Designing a minibinder against a bacterial NIPSNAP protein, swap by swap

The starting design is a 67-residue minibinder that lays its first helix across the target, a bacterial NIPSNAP family protein, and runs its tail along one of the target's strands. All the structures here, and every verdict on binding, come from computation rather than measurement.

The target: MSAIDDDARRLVEIRAYRLKPGTRDDFHAAVTHDALPMVRAYGMDVVTHGPVPNDDNGYFLVRSFASLAELTAQEDEFYGSAPWREGPRESLVSRIETYVDTLLWLGPAAIADLRAGNPPPSVVA

The starting binder: MTREESLEFVWLQIAMGLAQMALKRYEEDPDFDEEEYEEVLKLYKKLDKKTKEMIEKFNIPIISVNK

Predicted starting complex, target first:
């Protein structure tokens, strides 16, 4: 067995949402059951997602990609696709007030920790 | 950078994004709660300081994108 090294790093997109008040439970259900199965079937790596602790309108989605070029191409193609636009898009987008993306390179061990779903420290509030 | 430090940094970015969006909303609301605004600004500055310290310490290549 060989140790995982920095050459296996992936570009991680951290998307933080502010949702319209009162919509998060429905948004989470639609993301989990309608949107993300399509995202995964397309071939995107959904690392983790969920409600932000101690912020009733906060939500997050974390995905990984091989590069910025791959991120751009996959998101442009998927979100421009007819199955997305004619399916769950309106249900999800109508609940989003705004969002901010942060991109950074992470190694496989950090991504595995995120994928395991460990909650953040309660300092987020 | 340990796995715990990587996880902490990811959550720092989530928290900063939320604080940034909240500050922008307060600036657009003429009836905003000044005390709540100051608490969020204080939190944002603390998060920003920690983020800059970690980026420098670990030479993290970070790109921030807004929509």
């Amino acid at each position: 067995m060989s140790a995982i090294d920095d050459d296996a790093r992936r570009l991680v997109e951290i998307r933080a949402y502010r949702l319209k008040p009162g919509t998060r439970d429905d948004f989470h259900a639609a993301v989990t059951h309608d949107a993300l199965p399509m995202v995964r079937a397309y071939g995107m790596d959904v690392v983790t997602h969920g409600p932000v602790p101690n912020d009733d309108n906060g939500y997050f989605l974390v995905r990984s990609f091989a590069s910025l070029a791959e991120l751009t191409a996959q998101e442009d193609e998927f979100y421009g696709s007819a199955p997305w636009r004619e399916g769950p898009r309106e249900s999800l987008v109508s609940r989003i007030e705004t969002y901010v993306d942060t991109l950074l390179w992470l190694g496989p061990a950090a991504i595995a920790d995120l994928r395991a779903g460990n909650p953040p420290p309660s300092v987020v509030a | 950078m340990t796995r715990e430090e990587s996880l902490e940094f990811v959550w720092l970015q989530i928290a900063m994004g939320l604080a940034q969006m909240a500050l922008k909303r307060y600036e657009e609301d003429p009836d905003f709660d000044e005390e709540e605004y100051e608490e969020v600004l204080k939190l944002y500055k603390k998060l920003d300081k920690k983020t800059k310290e970690m980026i420098e310490k670990f030479n993290i290549p970070i790109i921030s994108v807004n929509k």

At one end of the helix, the binder's Arg3 forms a salt bridge with target Asp113. In the middle, the binder's Val10, Trp11 and Ile14 cover a greasy patch that includes target Ile14, Phe60 and Leu114. Farther along, the binder's Met21 lies across two target strands, and in the tail its Ile63 makes a backbone hydrogen bond with target Leu103. Each new design is compared with the best so far, which we'll call the working design. Swapped residues are always the binder's.

We begin with Ser6 to Glu, where the serine only grazes target Leu106 and Ala110. Carrying this swap, the binder is predicted to attach far more firmly. The glutamate packs against both residues, forms a salt bridge with target Arg9 and hydrogen bonds to the backbone of target Gly107. Its reach and charge together probably explain the gain, and it joins the working design.

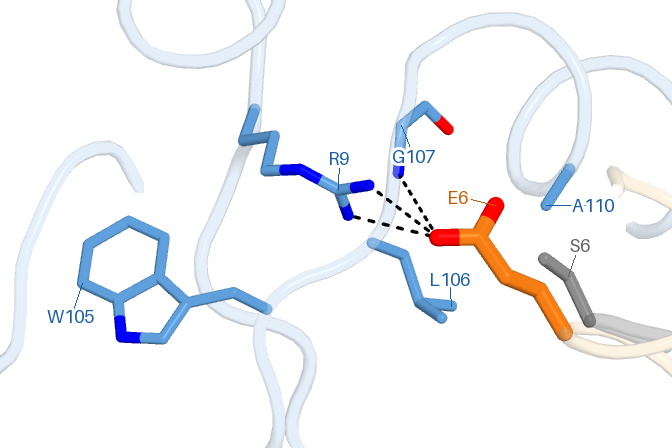
Ser6 to Glu near target Arg9, Leu106, Gly107 and Ala110, with the old side chain gray, the new one orange and target residues blue. Only one of the repeated predictions is pictured each time, with dashes for its possible hydrogen bonds; the description keeps to bonds found in a majority of the models.

The next design combines Glu8 to Ser, Met21 to Thr and Ile62 to Val. Glu8 has no lasting contact, Met21 spans target residues Ala16 to Arg18 and Thr98 to Val100, and Ile62 rests on target Thr102. The modelled effect on binding is a large drop. Threonine loses target Ala16 and Tyr17, while the valine and serine only brush the surface. Thinner packing may be the cause, but no single swap can be blamed, and none is kept.

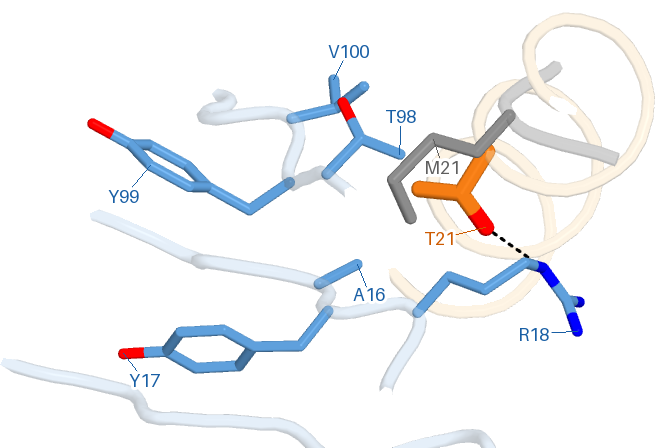
Met21 to Thr, with target Ala16 to Arg18 and Thr98 to Val100.

Ile14 to His changes a residue that sits against the target's own Ile14 and Phe60. If we introduce it, we can expect much looser binding. The model cannot place this binder reliably, so there are no new contacts to read. A polar ring is plausibly a poor substitute for a branched hydrocarbon on so oily a patch, and isoleucine stays.

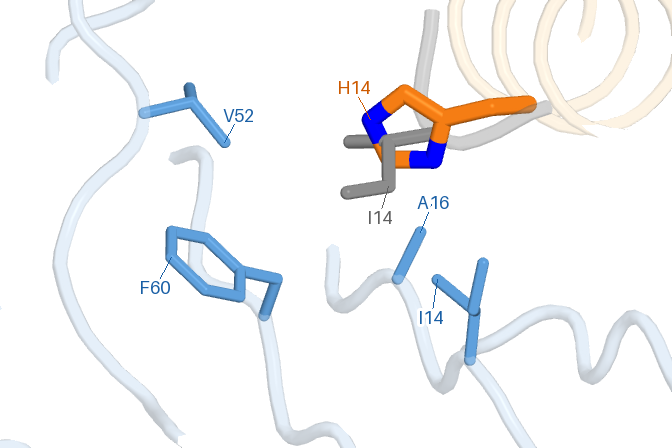
Ile14 to His, with target Ile14, Ala16, Val52 and Phe60.

Now come Arg3 to Ser, Leu12 to Ile and Leu18 to Lys. Arg3 pairs with target Asp113 and leans on Ala109 and Ala110, Leu12 has no regular partner, and Leu18 touches target Val52. This variant shows sharply reduced binding in the prediction, with no trustworthy placement. Losing a salt bridge could hurt, as could putting a charge beside a valine, but the design cannot separate these effects and is dropped.

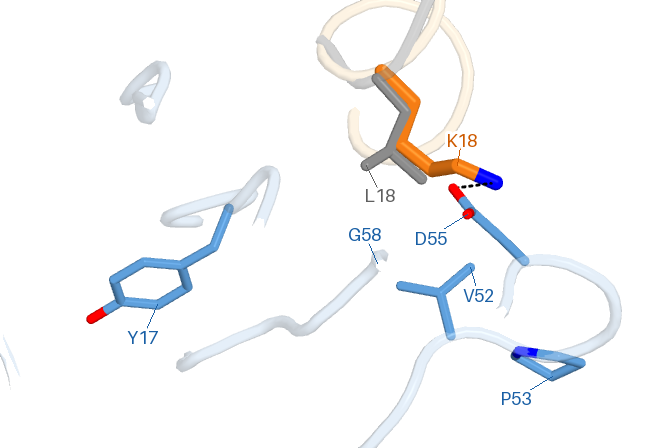
Leu18 to Lys, with target Val52, Pro53 and Asp55.

Glu6 to Asp shortens the side chain that links target Arg9 and Gly107. Were the binder to take it on, the predicted result would be a large loss of binding. Aspartate keeps the salt bridge and local packing but misses the Gly107 backbone, and the binder's Arg3 and Leu7 slip off target Ala110. Charge alone seems insufficient without the length, so glutamate remains.

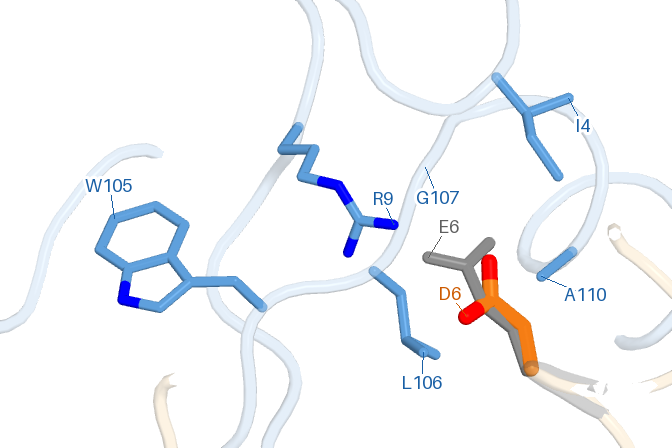
Glu6 to Asp, with target Arg9, Leu106, Gly107 and Ala110.

In the tail, Ile63 to Met replaces a residue that both packs against target Leu103 and bonds to its backbone. In a word, the forecast is neutral. Methionine preserves both interactions, which makes sense for a hydrogen bond that needs no particular side chain. The working design is unchanged.

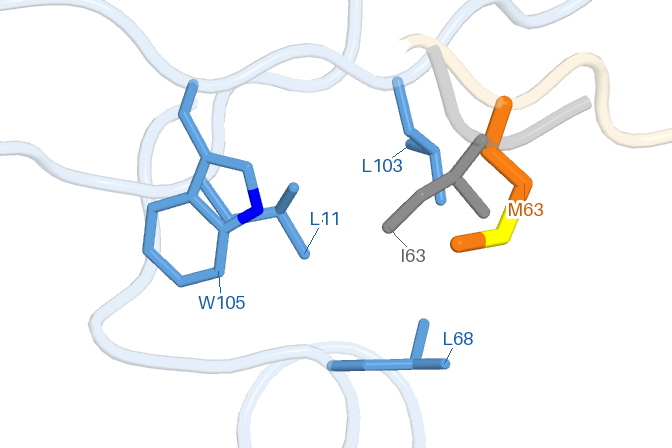
Ile63 to Met, with target Leu103 and Trp105.

Lys67 to His alters the tip of the tail, where lysine lies against target Thr98 and Tyr99. With histidine there, the binder is expected to hold on more firmly. The new residue packs on Tyr99, makes a backbone hydrogen bond with it, and also hydrogen bonds to target Asp101. This likely pins down the end of the strand, and the swap is carried forward.

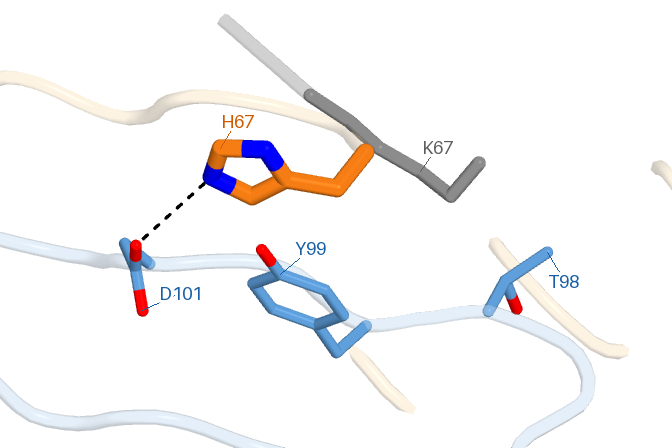
Lys67 to His, with target Thr98, Tyr99 and Asp101.

His67 to Ala removes the ring that meets target Tyr99 and Asp101. Computed binding falls relative to the working design. Alanine just skims target Val100, and even the backbone bond to Tyr99 is gone, suggesting that histidine's side chain helps hold the backbone in position. We keep histidine.

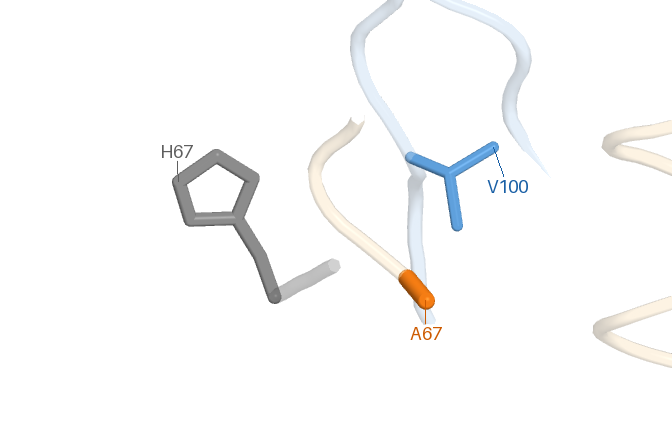
His67 to Ala near target Val100, with the old binder laid onto the new pose.

Glu8 to Ile changes a helix residue that now lightly brushes target Val123. If we make this swap, the model expects looser binding. Isoleucine finds no lasting partner, and so small a change in contacts does not explain the decline. Glutamate stays.

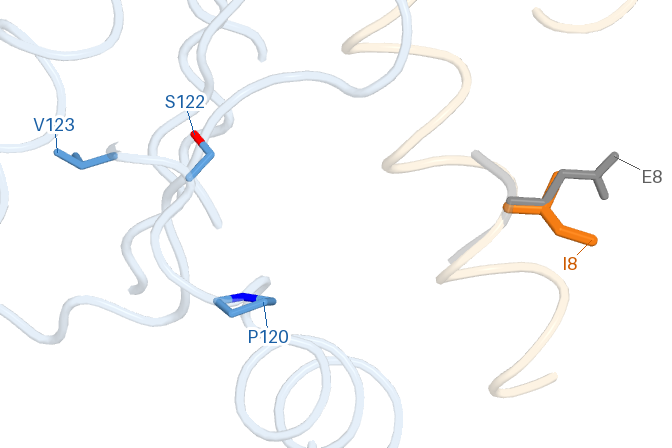
Glu8 to Ile, with target Pro120, Ser122 and Val123.

Gln13 to Asn trims an amide side chain that rests on target Thr102. The variant shows greatly reduced predicted binding. Yet asparagine still touches Thr102, and the binder's Ser64 gains a hydrogen bond to it. The contacts offer no explanation, though asparagine is generally less comfortable in a helix than glutamine. The swap is discarded.

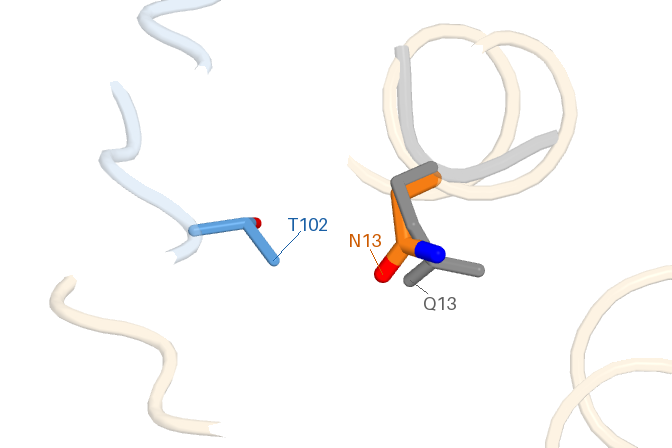
Gln13 to Asn, with target Thr102.

Glu6 to Tyr puts an aromatic ring in place of the acid that engages target Arg9 and Gly107. Were the binder to adopt it, modelled binding would fall steeply. No dependable placement emerges. Tyrosine cannot make the salt bridge and may be too bulky for the site, so Glu6 is retained.

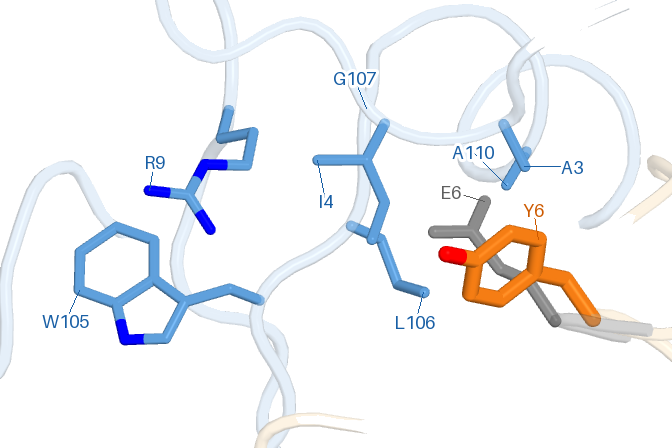
Glu6 to Tyr, with target Arg9, Leu106, Gly107 and Ala110.

Next is Arg25 to Ala. The arginine forms a salt bridge with target Glu97 but also sits close to the positive charge of target Arg18. Summed up in a word, the prediction is better. Alanine hardly touches Arg18, and the binder's Asn66 settles against target Val100. Relieving the repulsion apparently outweighs losing the salt bridge, and Ala25 enters the working design.

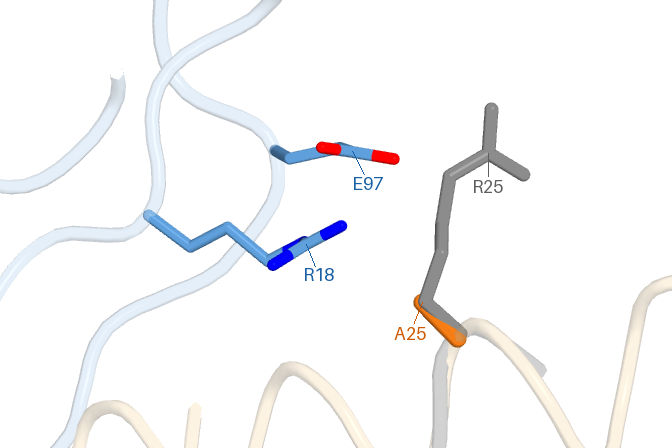
Arg25 to Ala, with target Arg18 and Glu97.

Gln20 to Arg, Met21 to Leu and His67 to Phe arrive together. Gln20 has no steady partner, Met21 bridges the two target strands, and His67 bonds to target Tyr99 and Asp101. Carrying all three, the binder is predicted to attach far less firmly. Arginine finds no partner either, leucine loses target Ala16 and Tyr17, and phenylalanine trades histidine's hydrogen bonds for packing on target Val100. Either loss could matter, and the whole set is left behind.

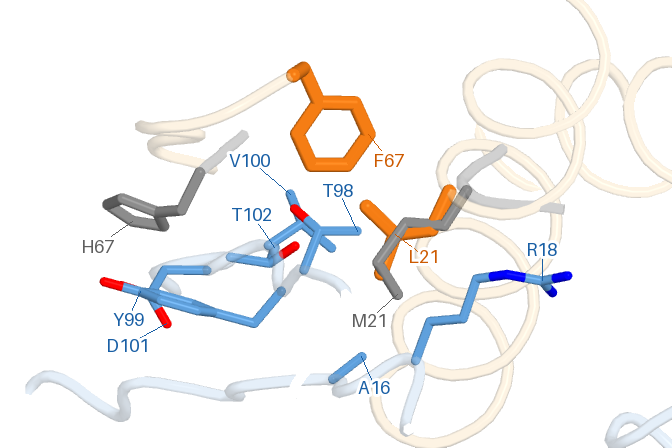
Met21 to Leu and His67 to Phe, with target Ala16, Arg18, Tyr99, Val100 and Asp101.

Leu12 to Ile returns on its own, at a position with no regular target contact. Its computed effect leaves binding about level with the working design. Isoleucine picks up target Val123 to no evident benefit, so leucine stays. This hints that the earlier loss in a design containing this swap came from its companions at positions 3 and 18.

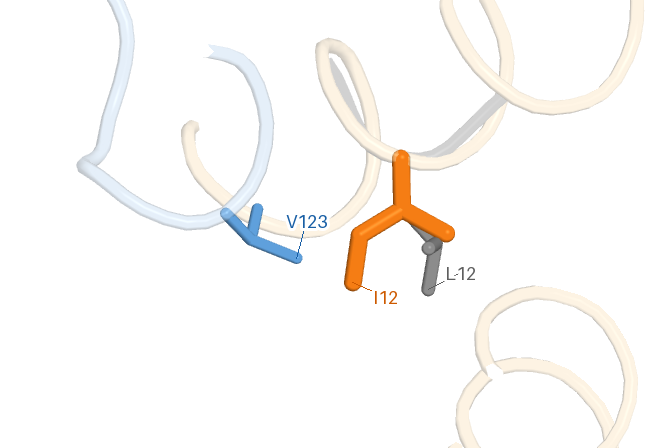
Leu12 to Ile, with target Val123.

Another design joins Lys46 to Tyr, Ile63 to Tyr and Val65 to Gln. Lys46, on the second helix, makes no lasting contact, while Ile63 and Val65 pair through their backbones with target Leu103 and Asp101. If we introduce these swaps, we should see steady binding in the model. Tyr46 remains unengaged and both backbone bonds survive, probably because strand pairing can accommodate varied side chains. None is adopted.

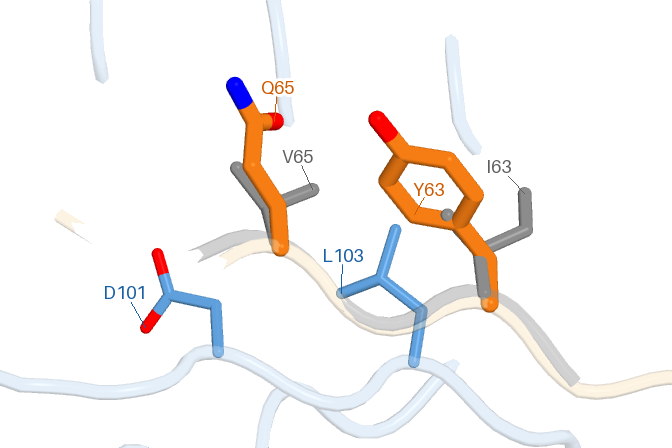
Ile63 to Tyr and Val65 to Gln, with target Asp101 and Leu103.

Ile63 to Tyr is then tried alone, again replacing the partner of target Leu103. This variant shows essentially unchanged predicted binding. Like methionine, tyrosine keeps the packing and the backbone bond, so the position appears tolerant of different large side chains. Isoleucine remains.

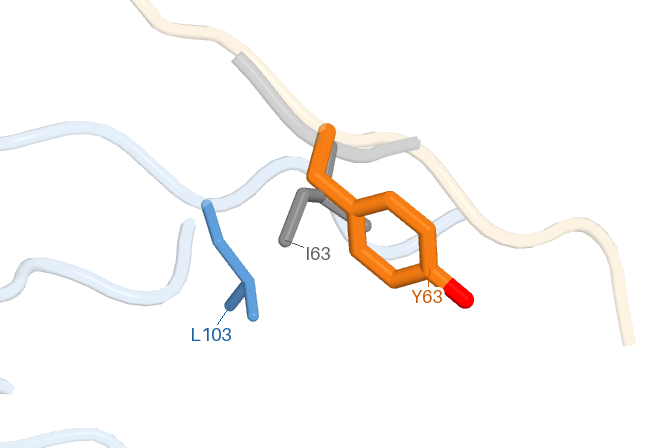
Ile63 to Tyr, with target Leu103.

Met21 to Gln makes a polar residue of the one spanning target Ala16 to Arg18 and Thr98 to Val100. Were the binder to take it on, we would expect little change in binding. Glutamine retains much of the packing and hydrogen bonds to target Thr98 and the backbones of Ala16, Arg18 and Tyr99. Those bonds may offset the cost of burying an amide, but with no net gain, methionine stays.

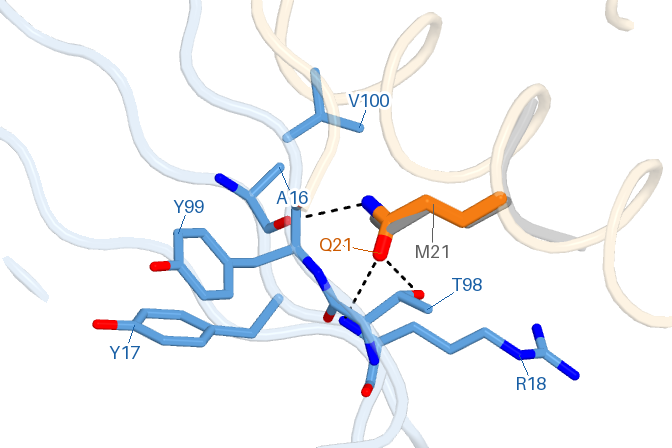
Met21 to Gln, with target Ala16 to Arg18 and Thr98 to Val100.

Met21 to Phe puts a ring into that same site between the target strands. The one-word prediction is worse. Phenylalanine keeps most of the contacts but loses target Ala16, which both methionine and glutamine reach. A slender, flexible side chain seems to fit more easily, and the swap is not kept.

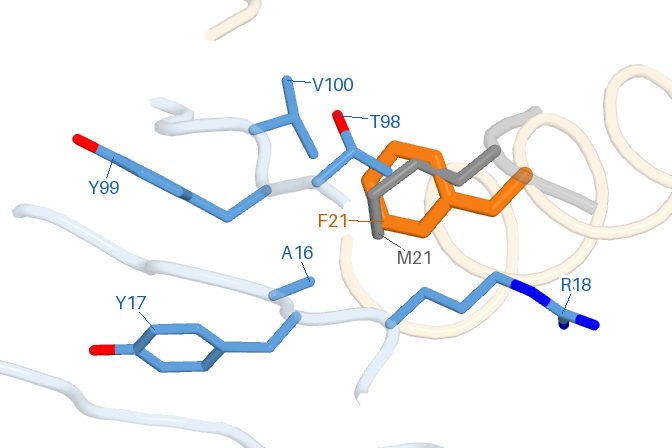
Met21 to Phe, with target Ala16 to Arg18 and Thr98 to Val100.

Leu7 to Val, Gly17 to Ala and Asn66 to Leu come as a group. Leu7 lies against target Asp113 and Leu114, Gly17 grazes target Val100, and Asn66 packs on that same valine. With these swaps, the binder is predicted to attach more firmly. Val7 touches target Ala110 and Asp113, while Ala17 and Leu66 both pack on Val100. Better nonpolar cover there, or a steadier helix without glycine, could account for it, though the credit cannot be divided. All three are carried forward.

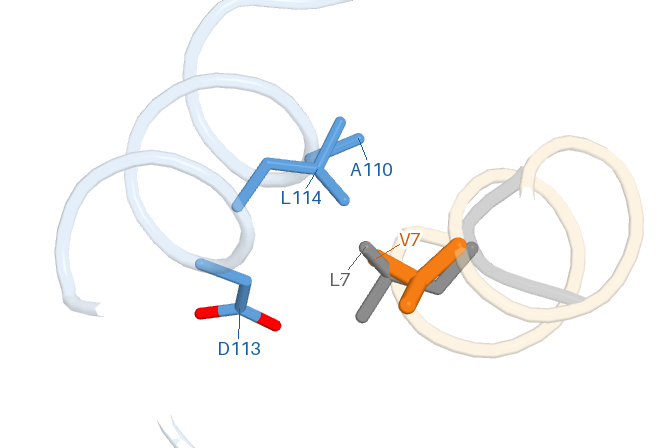
Leu7 to Val, with target Ala110, Asp113 and Leu114.

That is the best design overall. It differs from the start by Glu6, Val7, Ala17, Ala25, Leu66 and His67, and is predicted to bind far better, with a confidently modelled interface.

The final binder: MTREEEVEFVWLQIAMALAQMALKAYEEDPDFDEEEYEEVLKLYKKLDKKTKEMIEKFNIPIISVLH

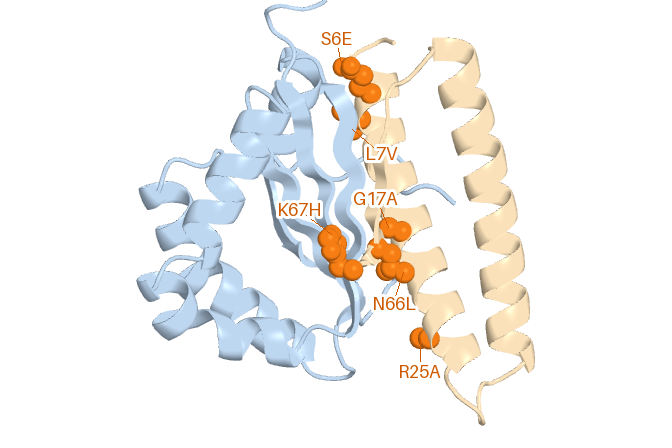
The whole final complex, with the target pale blue, the binder pale orange and side chains that differ from the start as orange spheres.

So what does this target want? The predictions favor glutamate at binder position 6, long enough to engage both target Arg9 and the Gly107 backbone, over serine, aspartate or tyrosine. They favor a nonpolar middle of the helix, with Ile14 against target Ile14 and Phe60, and disfavor histidine there. Arg3, Val10, Trp11 and Leu18 support the modelled interface too, though none was swapped alone. Position 21 does best with a long, unbranched side chain such as methionine or glutamine, and position 25 does better with alanine than with a positive charge beside target Arg18. Shortening Gln13 to asparagine and making Glu8 an isoleucine are both disfavored, for reasons the contacts leave unclear.

In the tail, the predictions favor backbone pairing with target Leu103, Asp101 and Tyr99, with some freedom of side chain at position 63 and probably 65, and a histidine at 67 that can both pack and hydrogen bond. Ala17 and Leu66 around target Val100 are favored as a package with Val7.